Researcher: The target is a bacterial cupin domain with this sequence: MDDKKKMSFVGTVDDFRQRKGWFFGAFMDEPLLESDLVEVAWQRLPDVTPNPEQAHYHRQTVEINILLRGWLKLSIDGVEHTLRAGQFYVIWPESVVSDISTGPDAELIVVRAPSIPSDKISVNPPRHSEE

The starting minibinder is: QRIRDMTDDQVADLVREIFGPHGRHMTVSDSVVAFVRAKAAGDEAEAQRIMDELDNEDFALMAALLNNPLFKEAVRRG

Structure prediction before any mutation:
């Protein structure tokens, strides 16, 4: 039987720094923050250790990133973009994202919908991936 | 079969199987494989070190694994 109630939750993102700012989504262990509808993070460096991400795309999720502070660079389908605070980008499924980098003190909100932790596909994947 | 006895490809396949149809085509990075092995070995310090260095995409995947009952059982077996 479905429990009809969904109690409201008020929180502080600083309590989620050990989770890289993720506070809502399918992978949350707090029931009031667990949902497959959307996943949300509020990230500040050094919450996200910079590393070179392989080029990738998502099969079904739309990703929205909102840059609150600093700068961010990325390539979307091979086209480079540089963003400053106040700008955002939207990545539709199957668009390839690569070469992501941020400046010091970058701060962003990440939204992906629906929340499917297994949705990422790397371009030229490591040998562990299947055809 | 215990995780310690699996090849890296077998560990990656286990991760994909745990996520069912949604995971059938997912990429499983070397970092995710190493995380799974650290958890199975009971090496919580190494597991935490790997989590701290992951990108956003692998973090969400590992967080979902930690909550999954099939993963918990596989880790208990070693």
């Amino acid at each position: 039987m479905d429990d009809k109630k969904k109690m409201s939750f008020v929180g502080t993102v600083d309590d989620f720094r050990q989770r890289k700012g993720w506070f809502f989504g399918a992978f949350m262990d707090e029931p009031l923050l667990e949902s497959d509808l959307v996943e949300v993070a509020w990230q500040r460096l050094p919450d996200v250790t910079p590393n070179p991400e392989q080029a990738h795309y998502h099969r079904q999720t739309v990703e929205i990133n909102i840059l609150l502070r600093g700068w961010l660079k990325l390539s979307i389908d091979g086209v480079e973009h540089t963003l400053r605070a106040g700008q955002f980008y939207v990545i539709w499924p199957e668009s390839v994202v690569s070469d992501i980098s941020t400046g010091p003190d970058a701060e962003l909100i990440v939204v992906r919908a629906p929340s499917i932790p297994s949705d990422k596909i790397s371009v030229n994947p490591p040998r562990h991936s299947e055809e | 079969q215990r995780i310690r006895d699996m090849t890296d490809d077998q560990v990656a396949d286990l991760v994909r199987e745990i996520f069912g149809p949604h995971g059938r085509h997912m990429t499983v990075s070397d970092s995710v494989v190493a995380f799974v092995r650290a958890k199975a070995a009971g090496d919580e310090a190494e597991a935490q070190r790997i989590m701290d260095e992951l990108d956003n995409e692998d973090f969400a995947l590992m967080a979902a694994l930690l909550n999954n009952p099939l993963f918990k059982e596989a880790v208990r077996r070693g």

What does the site look like?

Modeller: The target offers a hydrophobic patch around Trp22, Phe27 and Pro117, a loop running through Ser118 into a strand at Lys120 to Ser122, and charged residues including Lys20, Asp29, Glu53 and Arg112. All structures and binding effects here are inferred by computation, not observed. The starting binder, our first baseline, cannot be placed reliably on the target.

Researcher: Does Q1M with H22D make the binder stick better?

Modeller: No, predicted binding stays roughly where it was, so the baseline stands. In the binder's loops, Met1 makes no lasting contact, while Asp22 forms a backbone hydrogen bond to target Arg59.

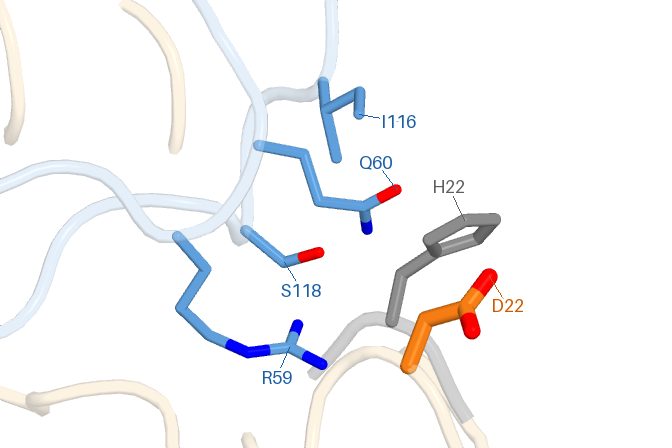
H22D near target Arg59, Gln60, Ile116 and Ser118, with the old side chain gray, the new one orange and target residues blue. Here and below, any dashes link polar atoms that lie close in one sampled model; only those that persist from model to model count as bonds in the text.

Researcher: Does V28M with L61P strengthen, weaken or preserve binding?

Modeller: Weakens it, by this estimate. Neither version has a dependable pose, so contacts cannot explain it. Binder position 28 is in a loop, but 61 is in helix 4, which proline may disrupt.

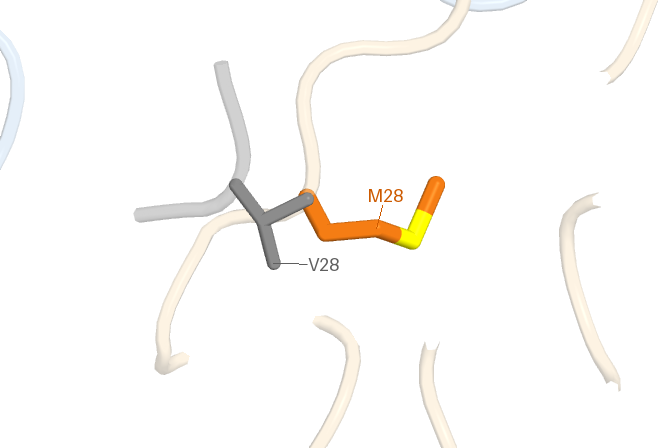
V28M, with no target residue close enough to draw.

Researcher: Is the H22D and L61A variant predicted to be the better binder?

Modeller: Yes, predicted better, and it becomes the baseline. The binder now has a defined pose, with Asp22 making a backbone hydrogen bond to target Ser118 and Ala61 grazing target Pro117. Since H22D brings no gain alongside Q1M, the smaller side chain at 61 is the likelier contributor.

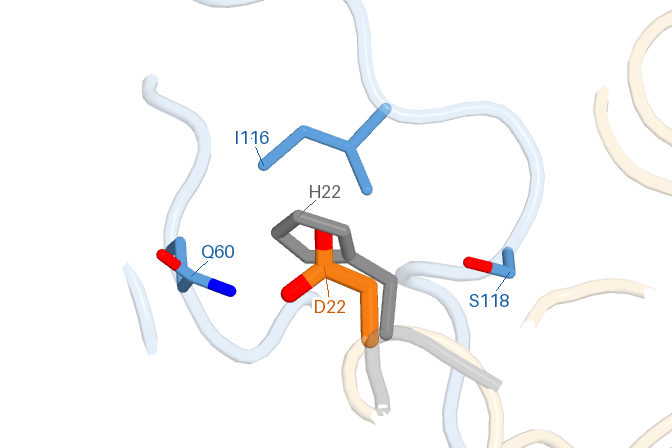
H22D near target Gln60, Ile116 and Ser118.

Researcher: Does D55A with F59D improve binding?

Modeller: No, it makes predicted binding far worse, and the pose becomes uncertain. In the baseline, loop residue Asp55 forms a salt bridge with target Lys120, and Phe59 in helix 4 lies against target Arg19, Lys20 and Trp22. Removing a charge pair while replacing an aromatic ring with a carboxylate probably costs both attraction and packing.

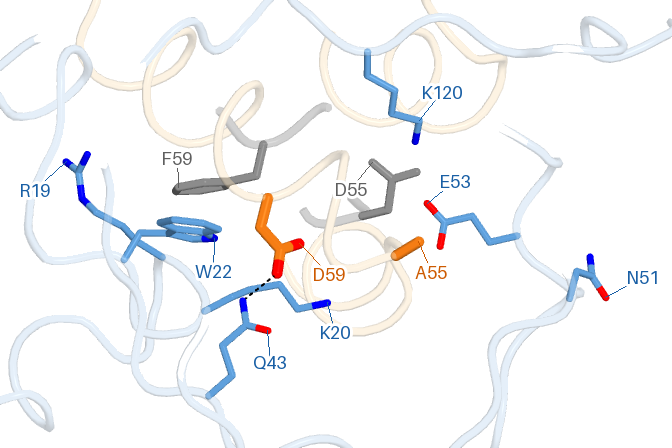
F59D and D55A among target Arg19, Lys20, Trp22, Glu53 and Lys120.

Researcher: What is your estimate for A12R with A60I?

Modeller: It greatly strengthens predicted binding, and both substitutions are carried forward. Binder position 12, in helix 1, stays off the interface. In helix 4, Ala60 meets target Phe27 and Pro117, whereas Ile60 also reaches Trp22, plausibly filling the hydrophobic patch better. Binder Asp22 and Ala64 also gain packing against target Ile116 and Phe27, respectively.

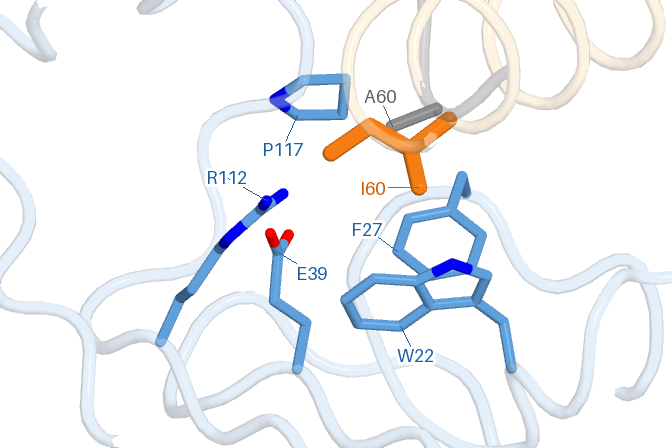
A60I beside target Trp22, Phe27 and Pro117.

Researcher: Is the D22L and T27D variant predicted to bind better?

Modeller: No, predicted far worse. Binder Leu22 keeps the aspartate's contacts. Loop residue Thr27 pairs backbone to backbone with target Lys120 and rests on Ile121 and Ser122, but Asp27 retains only the hydrogen bond to Ser122's backbone. Binder Asp58 also loses its salt bridge to Lys120. A carboxylate may sit poorly along this strand.

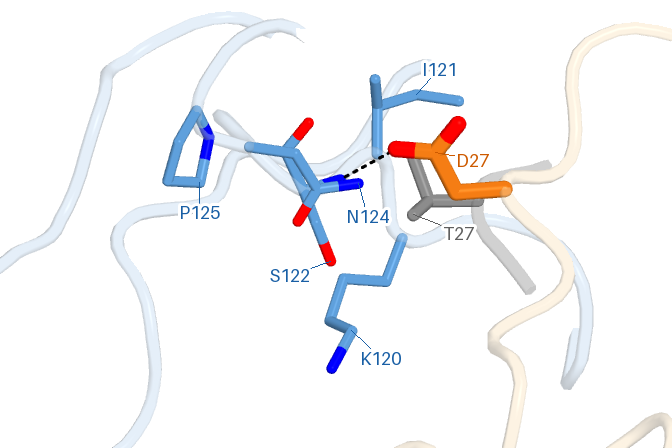
T27D beside target Lys120, Ile121 and Ser122.

Researcher: Does D9L with A63I make the binder hold more tightly?

Modeller: No, computed binding stays about the same, and neither is kept. Binder position 9, in helix 1, has no stable contact either way, and position 63, in helix 4, meets target Phe27 as alanine or isoleucine. Contacts gained elsewhere, with target Lys20 and Arg112, bring no clear benefit.

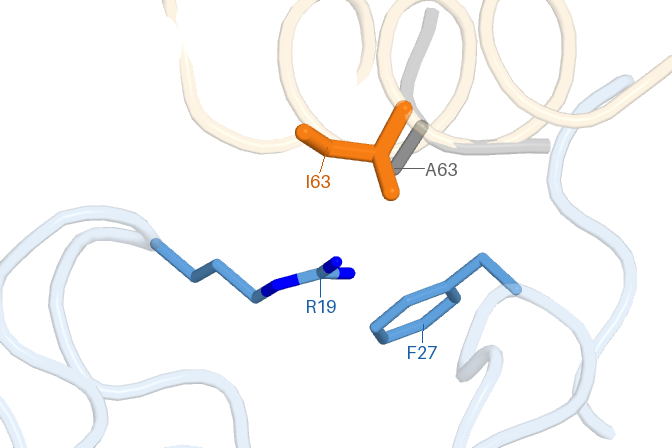
A63I near target Arg19 and Phe27.

Researcher: Would T27M with D52Y strengthen, weaken or preserve binding?

Modeller: Weaken it, by this estimate. Binder Met27 keeps the backbone pairing with target Lys120 and reaches Gln54, but gives up Ile121 and the hydrogen bond to Ser122. Tyr52, in helix 3, adds contact with target Gln18. Meanwhile binder Asp22 and His25 lose their contacts, suggesting that the loop shifts.

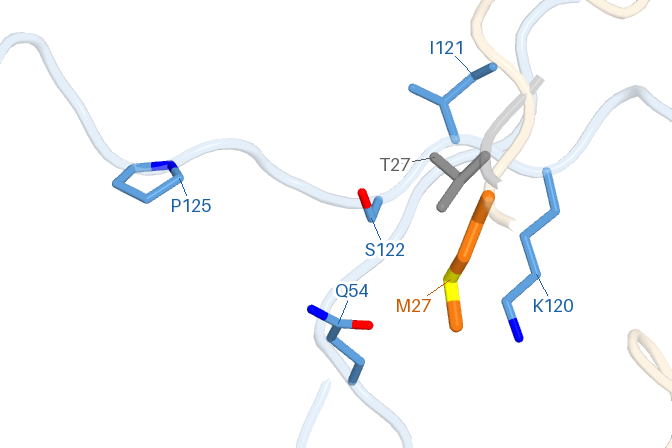
T27M among target Gln54, Lys120, Ile121 and Ser122.

Researcher: Is A61L with N67E predicted to give a better binder?

Modeller: No, predicted far worse. Binder Leu61, like alanine, only brushes target Pro117. Asn67, in helix 4, hydrogen bonds to the backbone of target Phe27 and Met28. Glutamate loses those bonds and brings negative charge near target Asp29, a likely repulsion. Binder Asp22 and His25 also disengage.

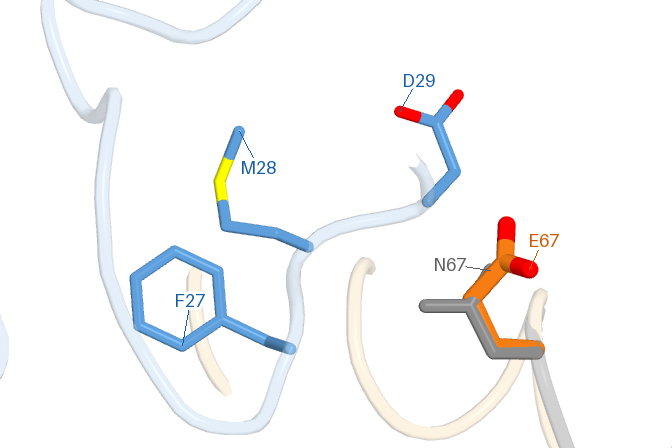
N67E beside target Phe27, Met28 and Asp29.

Researcher: Does E57W with A61F help the binder stick?

Modeller: No, it makes modelled binding much worse. Glu57, in helix 4, forms a salt bridge with target Arg112 and touches His56 and Lys120; tryptophan keeps only Lys120. Binder Phe61 packs against target Pro117, but binder Thr27 loses its backbone pairing. The bulky rings may crowd this part of the interface.

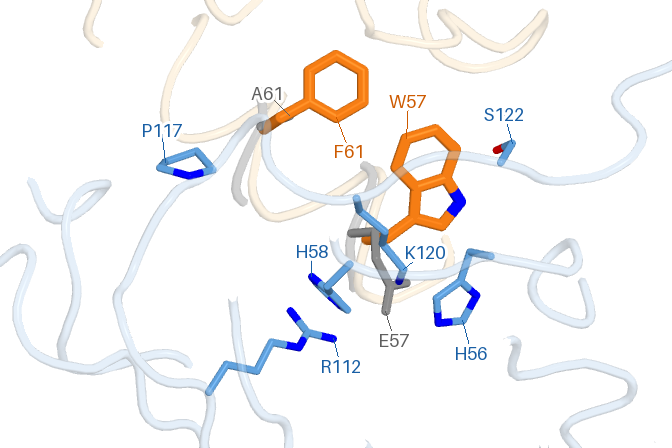
E57W and A61F among target His56, Arg112, Pro117 and Lys120.

Researcher: How would you estimate the step combining T27S and L54A?

Modeller: It strengthens binding, by this estimate, and gives the new baseline. Binder Ser27 keeps threonine's contacts with target Lys120, Ile121 and Ser122, and loop residue Ala54 keeps leucine's backbone hydrogen bond to target Lys20. A small hydroxyl side chain seems to suit the strand, but these unchanged contacts do not explain the gain.

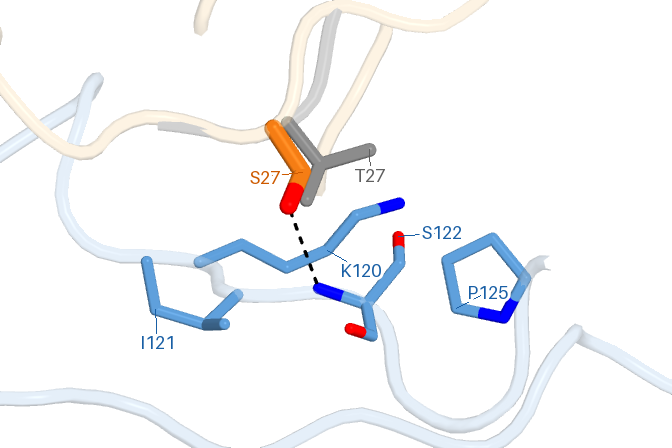
T27S beside target Lys120, Ile121 and Ser122.

Researcher: Is the F19D and A63G variant predicted to be better?

Modeller: No, predicted far worse. Phe19, in helix 1, rests against target Ser118; aspartate adds a hydrogen bond there but removes a large hydrophobic ring. Binder Gly63 scarcely reaches target Phe27 and may loosen helix 4, where Ala64 and Asn67 also lose packing. Either substitution could be responsible.

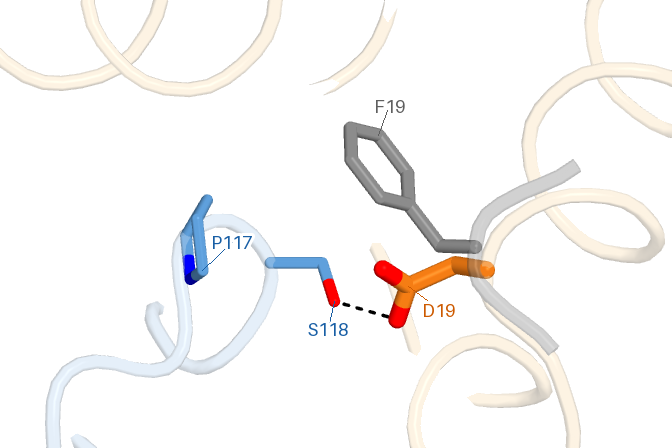
F19D near target Pro117 and Ser118.

Researcher: Does G23E with N67S improve binding?

Modeller: No, it makes predicted binding far worse. Loop residue Gly23 only skims target Ser118, whereas glutamate hydrogen bonds to it and forms a salt bridge with target Arg59. However, binder Asp22 and His25 lose their contacts, and Ser67 seems too short to reach the target backbone as asparagine does. New bonds need not repay those lost.

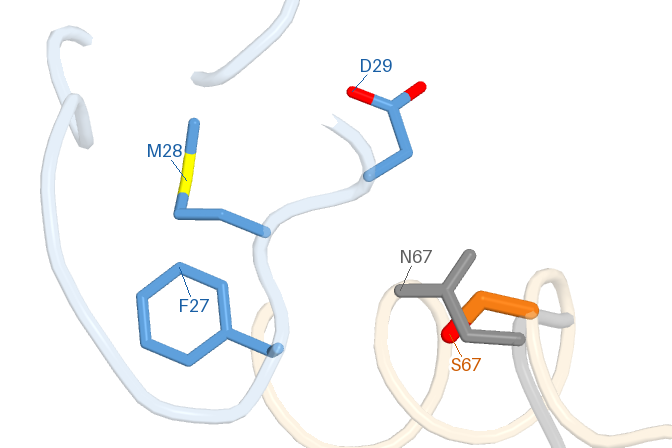
N67S near target Phe27, Met28 and Asp29.

Researcher: Does D22Q with E57D strengthen, weaken or preserve binding?

Modeller: Strengthens it, by this estimate, and both join the baseline. Binder Gln22 retains the contacts with target Ile116 and Ser118. Binder Asp57 keeps the salt bridge to target Arg112, gains a hydrogen bond to His58 and no longer sits close to the negative Glu53. The shorter acid plausibly places its charge better, though its effect is not isolated.

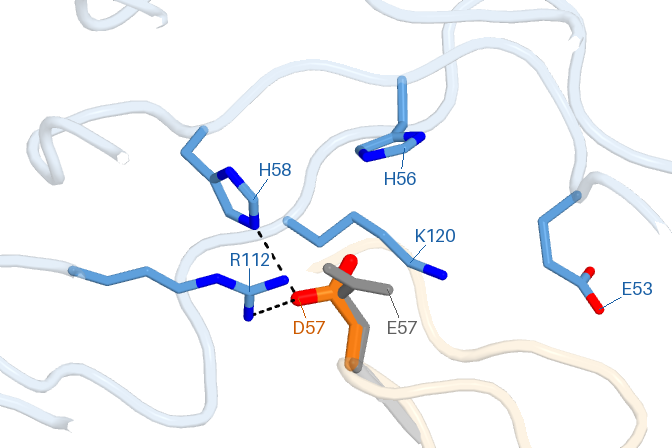
E57D among target Glu53, His58, Arg112 and Lys120.

Researcher: Is the D30L and A64V variant the better binder in the predictions?

Modeller: No, predicted worse. Binder position 30, in helix 2, stays clear of the target. Val64, in helix 4, meets target Phe27 and Pro117 as alanine does, but binder Ala63 and Asn67 lose contacts with Phe27. Branched valine may nudge the helix out of position.

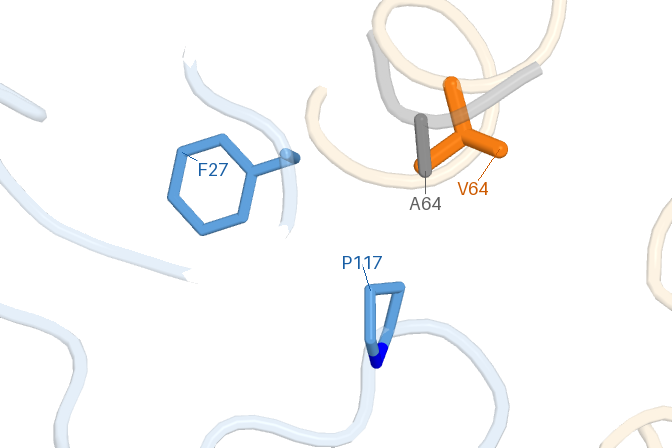
A64V beside target Phe27 and Pro117.

Researcher: Does D9N with M26S make the binder stick better?

Modeller: No, it makes computed binding worse. Binder position 9 remains outside the interface. Loop residue Met26 leans on target Ser118; serine keeps that contact and adds a hydrogen bond to its backbone, but binder Gln22 loses its own bond to Ser118. Methionine may help shape this loop.

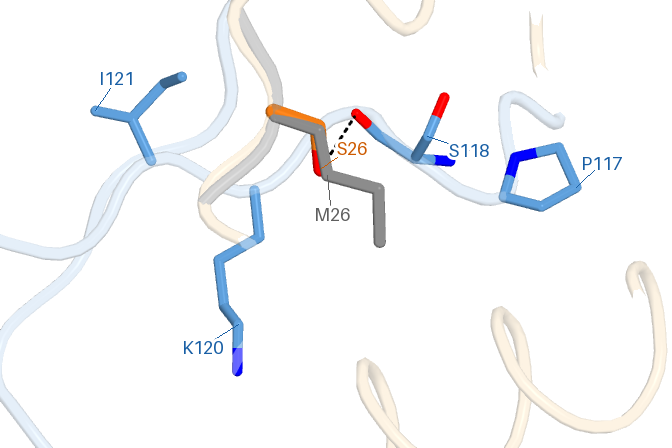
M26S near target Pro117, Ser118, Lys120 and Ile121.

Researcher: What is your estimate for M26N with D57N?

Modeller: It greatly weakens predicted binding. Binder Asn26 adds hydrogen bonds to the target backbone at Ser118 and Lys120, while binder Gln22 again loses its bond. Binder Asn57 hydrogen bonds to target His56, His58 and Arg112 but cannot form the salt bridge. Since it resembles aspartate in size, the missing charge is a likely cost.

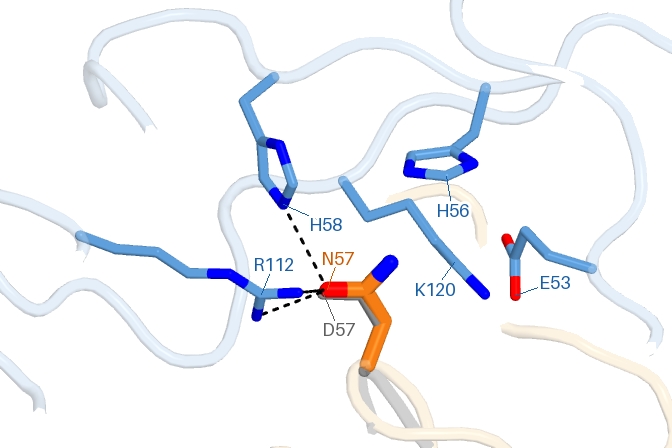
D57N among target His56, His58, Arg112 and Lys120.

Researcher: Is the F19D and I60F variant predicted to bind better?

Modeller: No, predicted far worse, with no reliable pose. Phenylalanine may be too large for the space binder Ile60 occupies against target Trp22, Phe27 and Pro117. But F19D, beside target Ser118, also appears in an earlier step with a large loss, so I60F cannot be singled out.

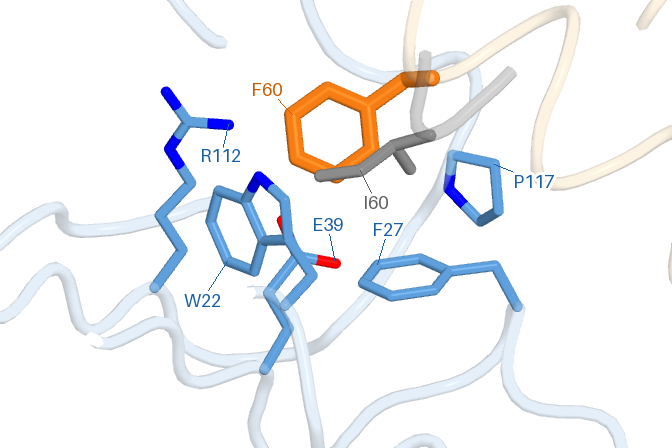
I60F beside target Trp22, Phe27 and Pro117.

Researcher: Does D52A with A61L improve binding?

Modeller: No, it makes predicted binding worse. Binder Ala52 keeps the backbone hydrogen bond to target Lys20, and Leu61 still only grazes target Pro117. Binder Gln22, His25 and Ala64 lose contacts, however, consistent with extra bulk at 61 disturbing how the binder sits.

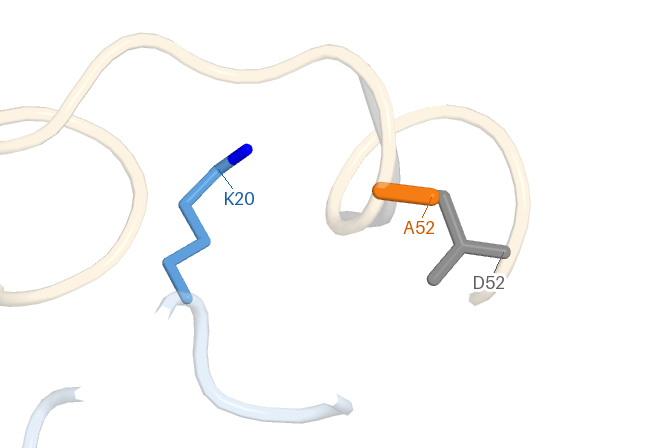
D52A beside target Lys20.

Researcher: Which design ranks best overall?

Modeller: The one carrying A12R, H22Q, T27S, L54A, E57D, A60I and L61A relative to the start. It is predicted to bind far better, with a confidently modelled interface. Its sequence is: QRIRDMTDDQVRDLVREIFGPQGRHMSVSDSVVAFVRAKAAGDEAEAQRIMDEADNDDFIAMAALLNNPLFKEAVRRG

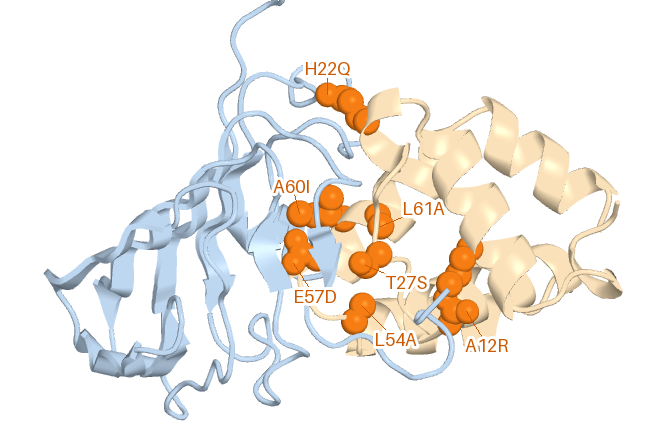
The final complex, with the target pale blue, the binder pale orange and side chains that differ from the start as orange spheres.

Researcher: What does this target want from a binder?

Modeller: Because the substitutions come in pairs, individual preferences are inferences. The predictions favor a helix 4 that covers the target's Trp22, Phe27 and Pro117 patch with aromatic Phe59 and aliphatic Ile60, while staying small at 61 and 64. They favor a short acid at binder position 57 for target Arg112 and His58, acids at 55 and 58 for target Lys120, and Asn67 for the target backbone at Phe27 and Met28.

Along the target's Ser118 to Ser122 stretch, they favor hydrophobic Phe19 and Met26 on the binder and a small hydroxyl side chain at 27, with the backbone hydrogen bond from position 22 intact. They disfavor neutralizing the salt bridges, placing an acid beside target Asp29, adding bulk at binder positions 27, 61 or 64, putting proline or glycine in helix 4, and gaining polar contacts at the expense of the binder loop's existing ones.